Reshaping a minibinder for a NIPSNAP domain-containing protein

The target is a NIPSNAP domain-containing protein from the Terrabacteria group.

Target sequence: MYVIRRVYDVKPGSARKVASLMQQQGDAYTAAGQRSKVTIYFNGGTLPGDTNRVYMQWTDATIDSPYREGVPSVPEAAPFGAQMREHVISNRIEFFEMMIPEKMQAD

Starting binder sequence: SEIEKEIKSLLKEIAKQKDSKEKEKLYKKLIKLVEKAAKKPDKAIMKQIEEYAKKAIKDPKNAAMYLDILVMLIIAYLGLDPADFNQ

Here is the predicted structure of the unmutated complex.
């Protein structure tokens, strides 16, 4: 079981807008059966933290890309990606393993 | 863009290639194209891309997973959206 996280650095003042677009993009992939339900989070400025970052996180049993042979396109997601681009400075992707009983290390 | 189309085509070719020497040539070409395409160069991310390309060559049992990781790393590094890349 894996956790995958995309981290977006965004222009000042745009985090909520980017988060809204990311939710719609993520939901389109989930509806197409290509990604589990996404969790989007950000700091809106009322809490300590970086207000110029937006996070999208999901879990899956396998690491699958949208470009794997036989994976159909999801045209419903495209408009949200296009709209995000003007607000996004950069993004990266991070990969994690979920802690599960089989991974418990004795000692 | 034309570089993005080249990267797409190369990734599909890598997925189909069975000969390890030809696959290694394709990965080297991919790494060069990604490095050329980056708007915000980052040595640490390029090192990850190179590392996972080597893993895909050295560990055929897991090569499909490593290629999927590479695709997602490249999409993020180049600032692409999966939907845009799949157009």
């Amino acid at each position: 079981m894996y956790v995958i996280r995309r981290v977006y650095d965004v222009k000042p003042g745009s985090a909520r807008k980017v988060a809204s677009l990311m939710q719609q993009q993520g939901d389109a992939y989930t509806a197409a059966g290509q990604r589990s339900k996404v969790t989007i989070y950000f700091n809106g400025g009322t809490l300590p933290g970086d207000t110029n970052r937006v996070y999208m996180q999901w879990t899956d049993a396998t690491i699958d890309s949208p470009y794997r042979e036989g994976v159909p396109s999801v045209p419903e997601a495209a408009p949200f990606g296009a709209q995000m681009r003007e607000h996004v400075i950069s993004n990266r992707i991070e990969f994690f393993e979920m802690m599960i009983p089989e991974k418990m290390q004795a000692d | 863009s034309e570089i993005e189309k080249e990267i797409k085509s190369l990734l599909k070719e890598i997925a189909k290639q069975k000969d390890s020497k030809e696959k290694e040539k394709l990965y080297k070409k991919l790494i060069k194209l990604v490095e050329k395409a980056a708007k915000k160069p980052d040595k640490a991310i390029m090192k990850q891309i190179e590392e996972y390309a080597k893993k895909a060559i050295k560990d055929p049992k897991n090569a499909a997973m490593y290629l999927d990781i590479l695709v997602m790393l490249i999409i993020a590094y180049l600032g692409l959206d999966p939907a845009d890349f799949n157009q």

All structures and binding effects described here are predictions, not measurements.

Q: With the starting binder as the reference, what does D68K in helix 4 do?

A: It is predicted to impair binding. Binder D68 forms a salt bridge with target R68 and a hydrogen bond with target S65. The mutant cannot be placed reliably on the target. Lysine probably turns attraction to the arginine into repulsion, which the target's nearby D64 does not offset.

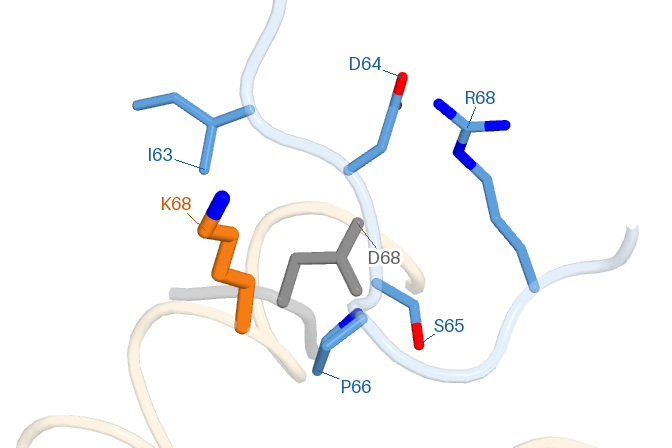
D68K, with the old side chain in gray, the new one in orange, and target I63, D64, S65, P66 and R68 in blue. Throughout, dashed lines are the polar contacts of just the one model drawn; the text follows the consensus of the predictions, so the two can differ.

Q: How does A76L+Y77F, farther along helix 4, compare?

A: Computed binding goes down. Binder A76 sits against target strand residues N91, R92 and I93, while Y77 only grazes N91. Leucine may be too large for the alanine's space, but the mutant's placement is uncertain and neither substitution is tested alone.

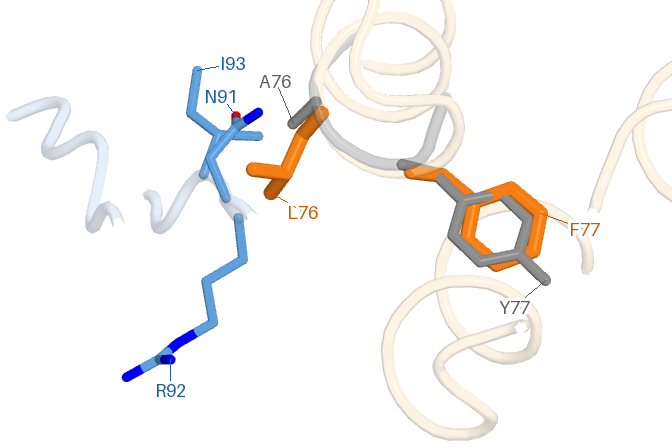
A76L+Y77F overlaid on the earlier pose, beside target N91, R92 and I93.

Q: What follows from G79L, in the loop after helix 4?

A: This substitution is expected to enhance affinity. Glycine hardly reaches target R85 and N91, whereas leucine rests against S90 and N91. Covering that strand seems to outweigh a lost contact between binder P82 and target P66. The mutant becomes the reference.

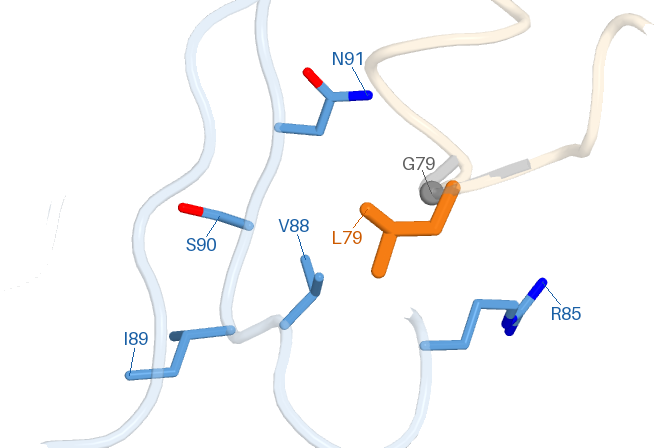
G79L near target R85, V88, I89, S90 and N91.

Q: What happens with D68L+Q87R, which also alters the binder's last residue?

A: The mutant is far less likely to bind, by the model, and has no dependable bound arrangement. Leucine cannot reproduce the aspartate's side-chain bonds to target S65 and R68, a likely cost. Binder Q87 also hydrogen bonds to target S73, so replacing it may contribute.

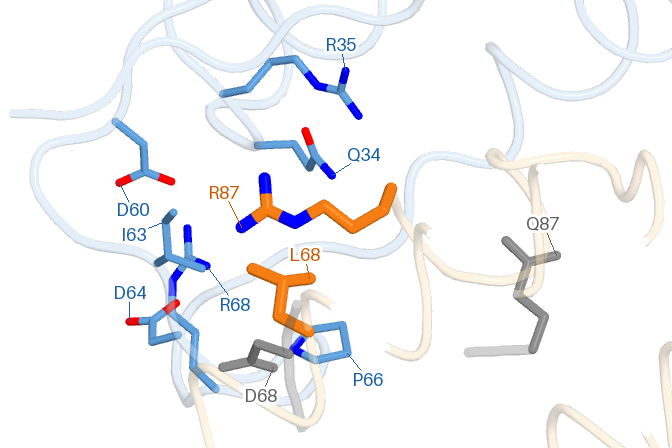
D68L+Q87R, with target residues including Q34, R35, D64 and R68.

Q: How does D68W+N86Y, with aromatic rings in helices 4 and 5, fare?

A: Computed binding falls steeply. The substitutions remove the acid that pairs with target R68 and the asparagine that hydrogen bonds to the backbone of target P66. Those losses could explain the drop, though where the rings would sit remains unresolved.

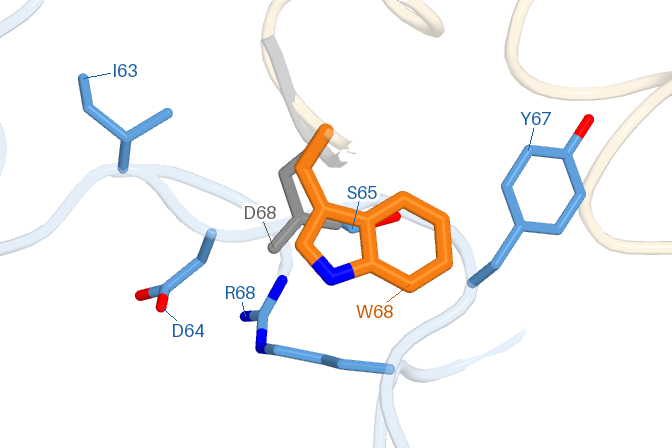
D68W beside target I63, D64, S65, Y67 and R68.

Q: What is the effect of D68T+P82W, in the same two helices?

A: The pair is expected to reduce affinity. Threonine hydrogen bonds to the target backbone at D64 and S65 but gives up the salt bridge to R68. Tryptophan lies against target Y29, Q34, P66 and V71, where proline makes only glancing contact. That added surface apparently cannot compensate.

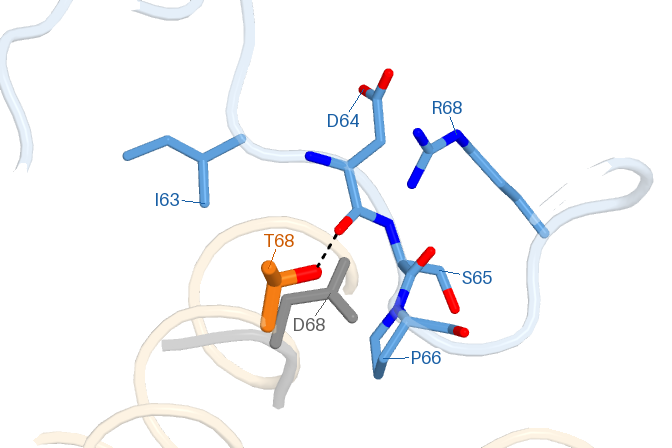
D68T among target I63, D64, S65, P66 and R68.

Q: What does A64R+F85A do, lengthening a side chain in helix 4 and shortening one in helix 5?

A: It is predicted to improve binding. Binder R64 reaches along target R68 despite their like charges. Alanine at 85 loses the phenylalanine's contact with target P66 but still meets Y67, which gains binder E4, K8 and I75 as partners while losing L11. Removing the ring may let that tyrosine settle differently. Both substitutions enter the reference.

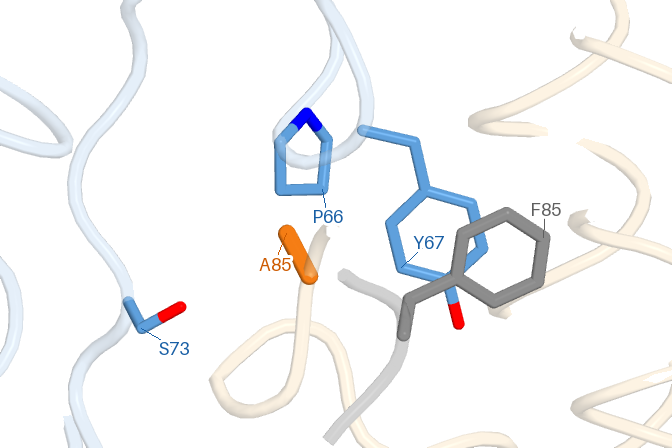
F85A next to target P66, Y67 and S73.

Q: How does P82D+N86K, adding opposite charges to helix 5, compare?

A: Computed binding is essentially unchanged, and the reference stays. Binder D82 gains salt bridges with target R6 and R35 but lacks the proline's contact with P66. Lysine loses the asparagine's hydrogen bond to the backbone of target Y67 and finds no lasting partner. Gains and losses may cancel.

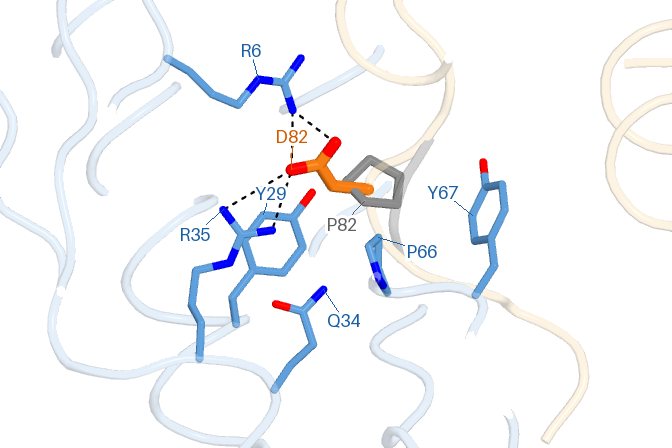
P82D with target R6, Y29, Q34, R35, P66 and Y67.

Q: What comes of D68E+A76Y, both in helix 4?

A: The model makes this mutant less likely to bind. Glutamate keeps the charge and the hydrogen bonds to target S65, yet loses the salt bridge to target R68, suggesting that length matters too. Tyrosine trades the alanine's contacts with target N91 and R92 for R6. Either change could be responsible.

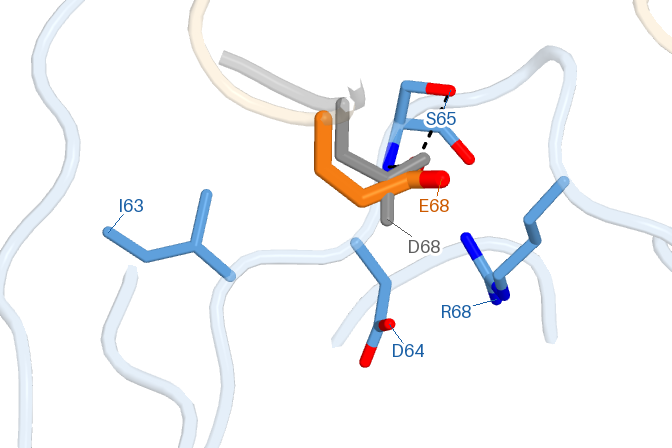
D68E alongside target I63, D64, S65 and R68.

Q: What about L73I+P82D, spanning helices 4 and 5?

A: Computed binding goes up. Isoleucine touches target I93 just as leucine does. Binder D82 again bridges to target R6 and R35, this time preserving the proline's contacts with both Y29 and P66. Matching these arginines with an acid is the likelier source of the gain, though it is not isolated. Both substitutions are kept.

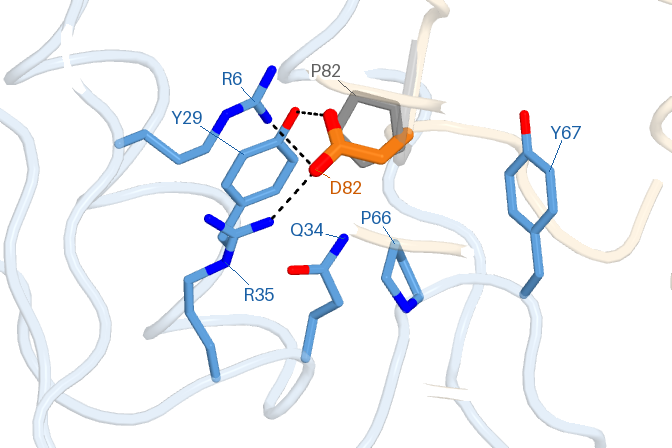
P82D amid target R6, Y29, Q34, R35, P66 and Y67.

Q: What happens when I75L+L79G alters helix 4 and returns the loop's glycine?

A: Affinity is expected to rise. Binder L75 retains contact with target P66 and Y67 and adds a backbone hydrogen bond to R6. Glycine gives up the leucine's contact with target N91, but the backbone of binder L80 now bonds to target R6, and binder D81 pairs with target R85. The earlier benefit of L79 may depend on its surroundings, with a flexible loop now fitting well. This mutant is the new reference.

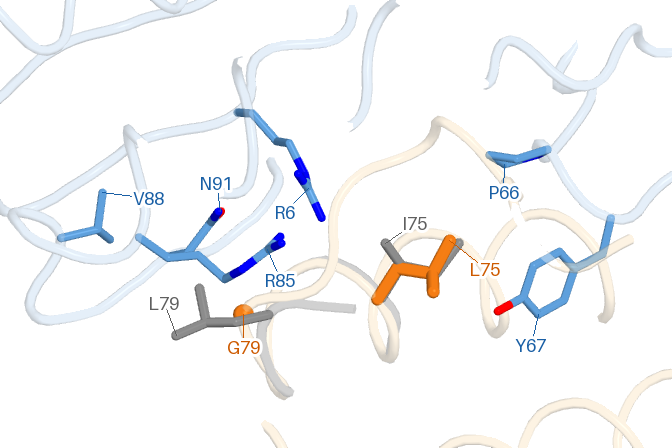
I75L+L79G with target R6, P66, Y67, R85, V88 and N91.

Q: How does L67G+N86K, in helices 4 and 5, perform?

A: The mutant is more likely to bind, by the model. Binder N86 has no stable partner by now, whereas K86 lies along target P66, Y67 and S73 and hydrogen bonds to the target backbone at P66 and V71. Lysine's reach seems to suit this loop in the present setting, unlike in its earlier pairing. Binder position 67 makes no lasting contact either way, so contacts cannot explain its role. Binder R64 also gains a salt bridge to target D64. Both substitutions carry forward.

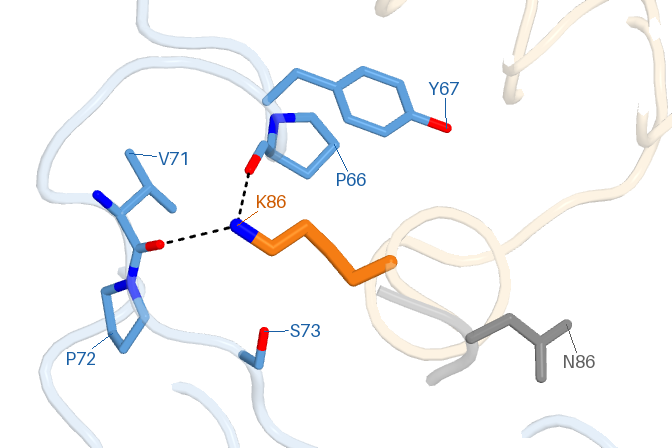
N86K, with the old binder overlaid on the new pose, near target P66, Y67, V71, P72 and S73.

Q: What does A76N+K86I do in those same helices?

A: It is predicted to impair binding severely. Isoleucine cannot make the lysine's hydrogen bonds and touches only target Y67. Asparagine bonds to target N91 but loses R92, and the binder loop loses links to target R6, Q25 and R85. The disturbance appears to spread beyond the substituted sites.

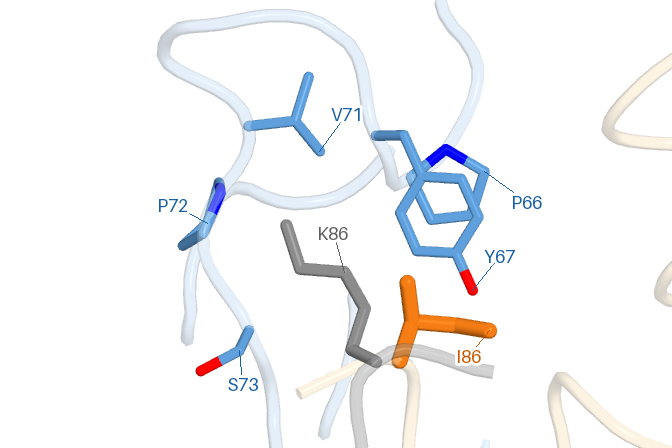
K86I beside target P66, Y67, V71, P72 and S73.

Q: What follows from R64K+D82P, which swaps one base for another and restores the helix 5 proline?

A: A large drop in affinity is expected. Lysine stays against target R68 but lacks the arginine's bonds to target I63 and D64. Proline still meets target Y29 and P66 but cannot form a salt bridge with R35. Contact alone seems a poor replacement for these charge pairs.

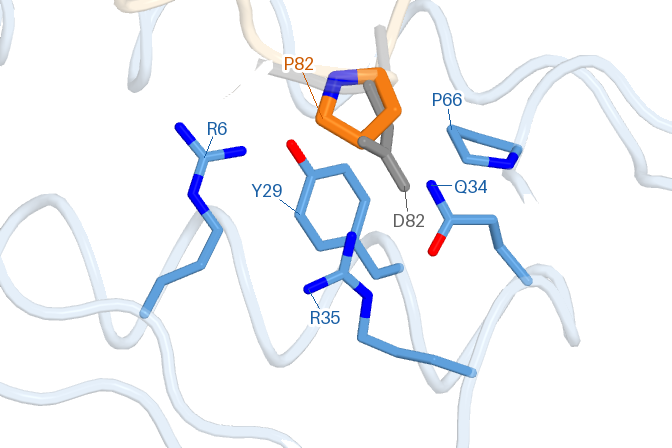
D82P near target R6, Y29, Q34, R35 and P66.

Q: How does D81N+D84W, in the loop and helix 5, compare?

A: Computed binding goes down sharply. In the reference, both aspartates pair with target R85, and D81 also bonds to target R6, Y8 and Q25. Asparagine manages only a hydrogen bond to R6. The binder shifts, with tryptophan against target Y29, Q34, S65 and P66, suggesting that the acids help set its position.

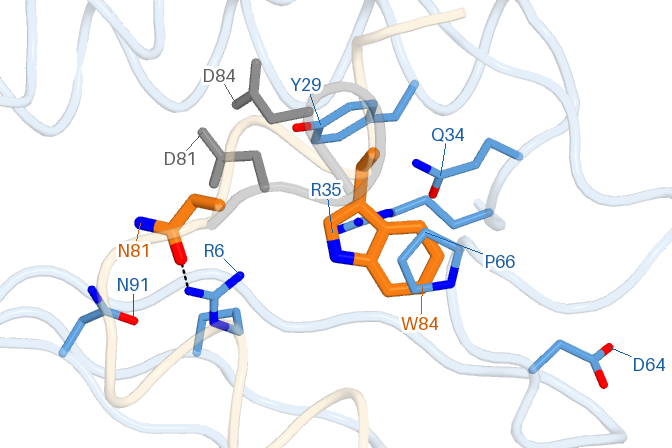
D81N+D84W, with the old binder overlaid on the new pose, among target residues including R6, Y29, Q34 and P66.

Q: What is the effect of K8W+Q87W, in helix 1 and at the C-terminus?

A: By the model, this mutant is much less likely to bind. The original side chains only brush the target, while both tryptophans lean on its Y67. Meanwhile binder R64 loses its bonds to target I63 and D64, and binder D81 its bond to target Q25. Bulk around Y67 may pull these polar contacts out of line.

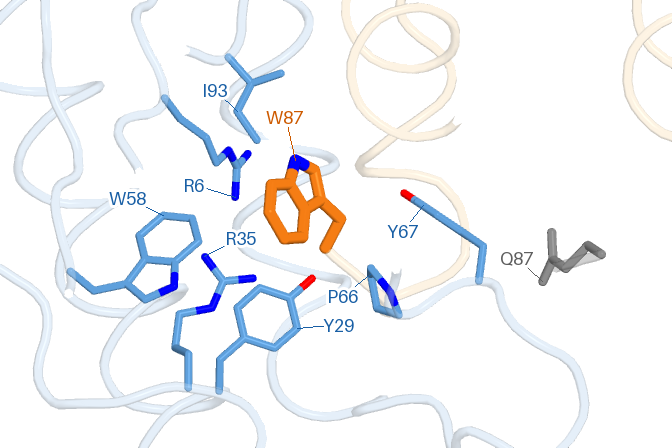
Q87W, with the old binder overlaid on the new pose, and target residues including R6, Y29, P66 and Y67.

Q: What happens with A76T+A83M, enlarging alanines in helices 4 and 5?

A: The pair is expected to reduce affinity greatly. Threonine keeps the contacts with target R92 and I93 and adds N91. Binder A83 nestles against target A77 and A78 with its backbone bonded to Y29, whereas methionine merely skims target R85. Loop bonds to target R6, Q25 and R85 also disappear, perhaps because the larger side chains displace the loop.

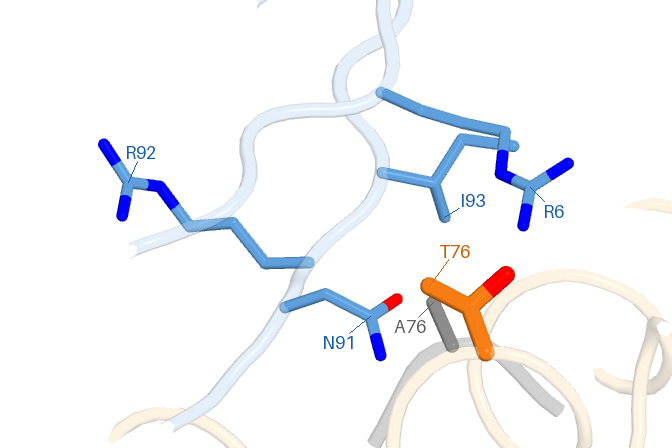
A76T next to target R6, N91, R92 and I93.

The best design is the reference reached with L67G+N86K, which is predicted to bind far better than the start and has a confidently modelled interface. It carries A64R+L67G+L73I+I75L+P82D+F85A+N86K.

Final binder sequence: SEIEKEIKSLLKEIAKQKDSKEKEKLYKKLIKLVEKAAKKPDKAIMKQIEEYAKKAIKDPKNARMYGDILVMIILAYLGLDDADAKQ

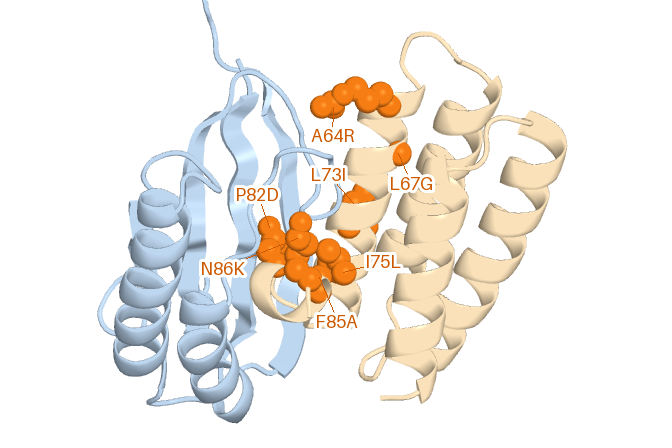
The final complex, with the target in pale blue, the binder in pale orange, and side chains that differ from the start as orange spheres.

The predictions favor a binder with a hydrophobic helix face flanked by well-placed charges. Binder M65, I69, M72 and I73 together cover target I4, I63, I93 and F95, while binder L11, V71, L75 and A85 surround target P66 and Y67. Aspartate at binder position 68 pairs with target R68, and every mutant replacing it fares worse, even with glutamate. Aspartates at 81, 82 and 84 meet the basic patch of target R6, R35 and R85. Arginine at 64 and lysine at 86 supply long hydrogen bond donors for the target loop running from I63 to S73.

The predictions also favor small side chains at binder positions 76, 83 and 85. They argue against neutralizing the acids or adding large aromatic rings at the expense of polar contacts. Because most substitutions come in pairs, these preferences for single positions remain largely inferences.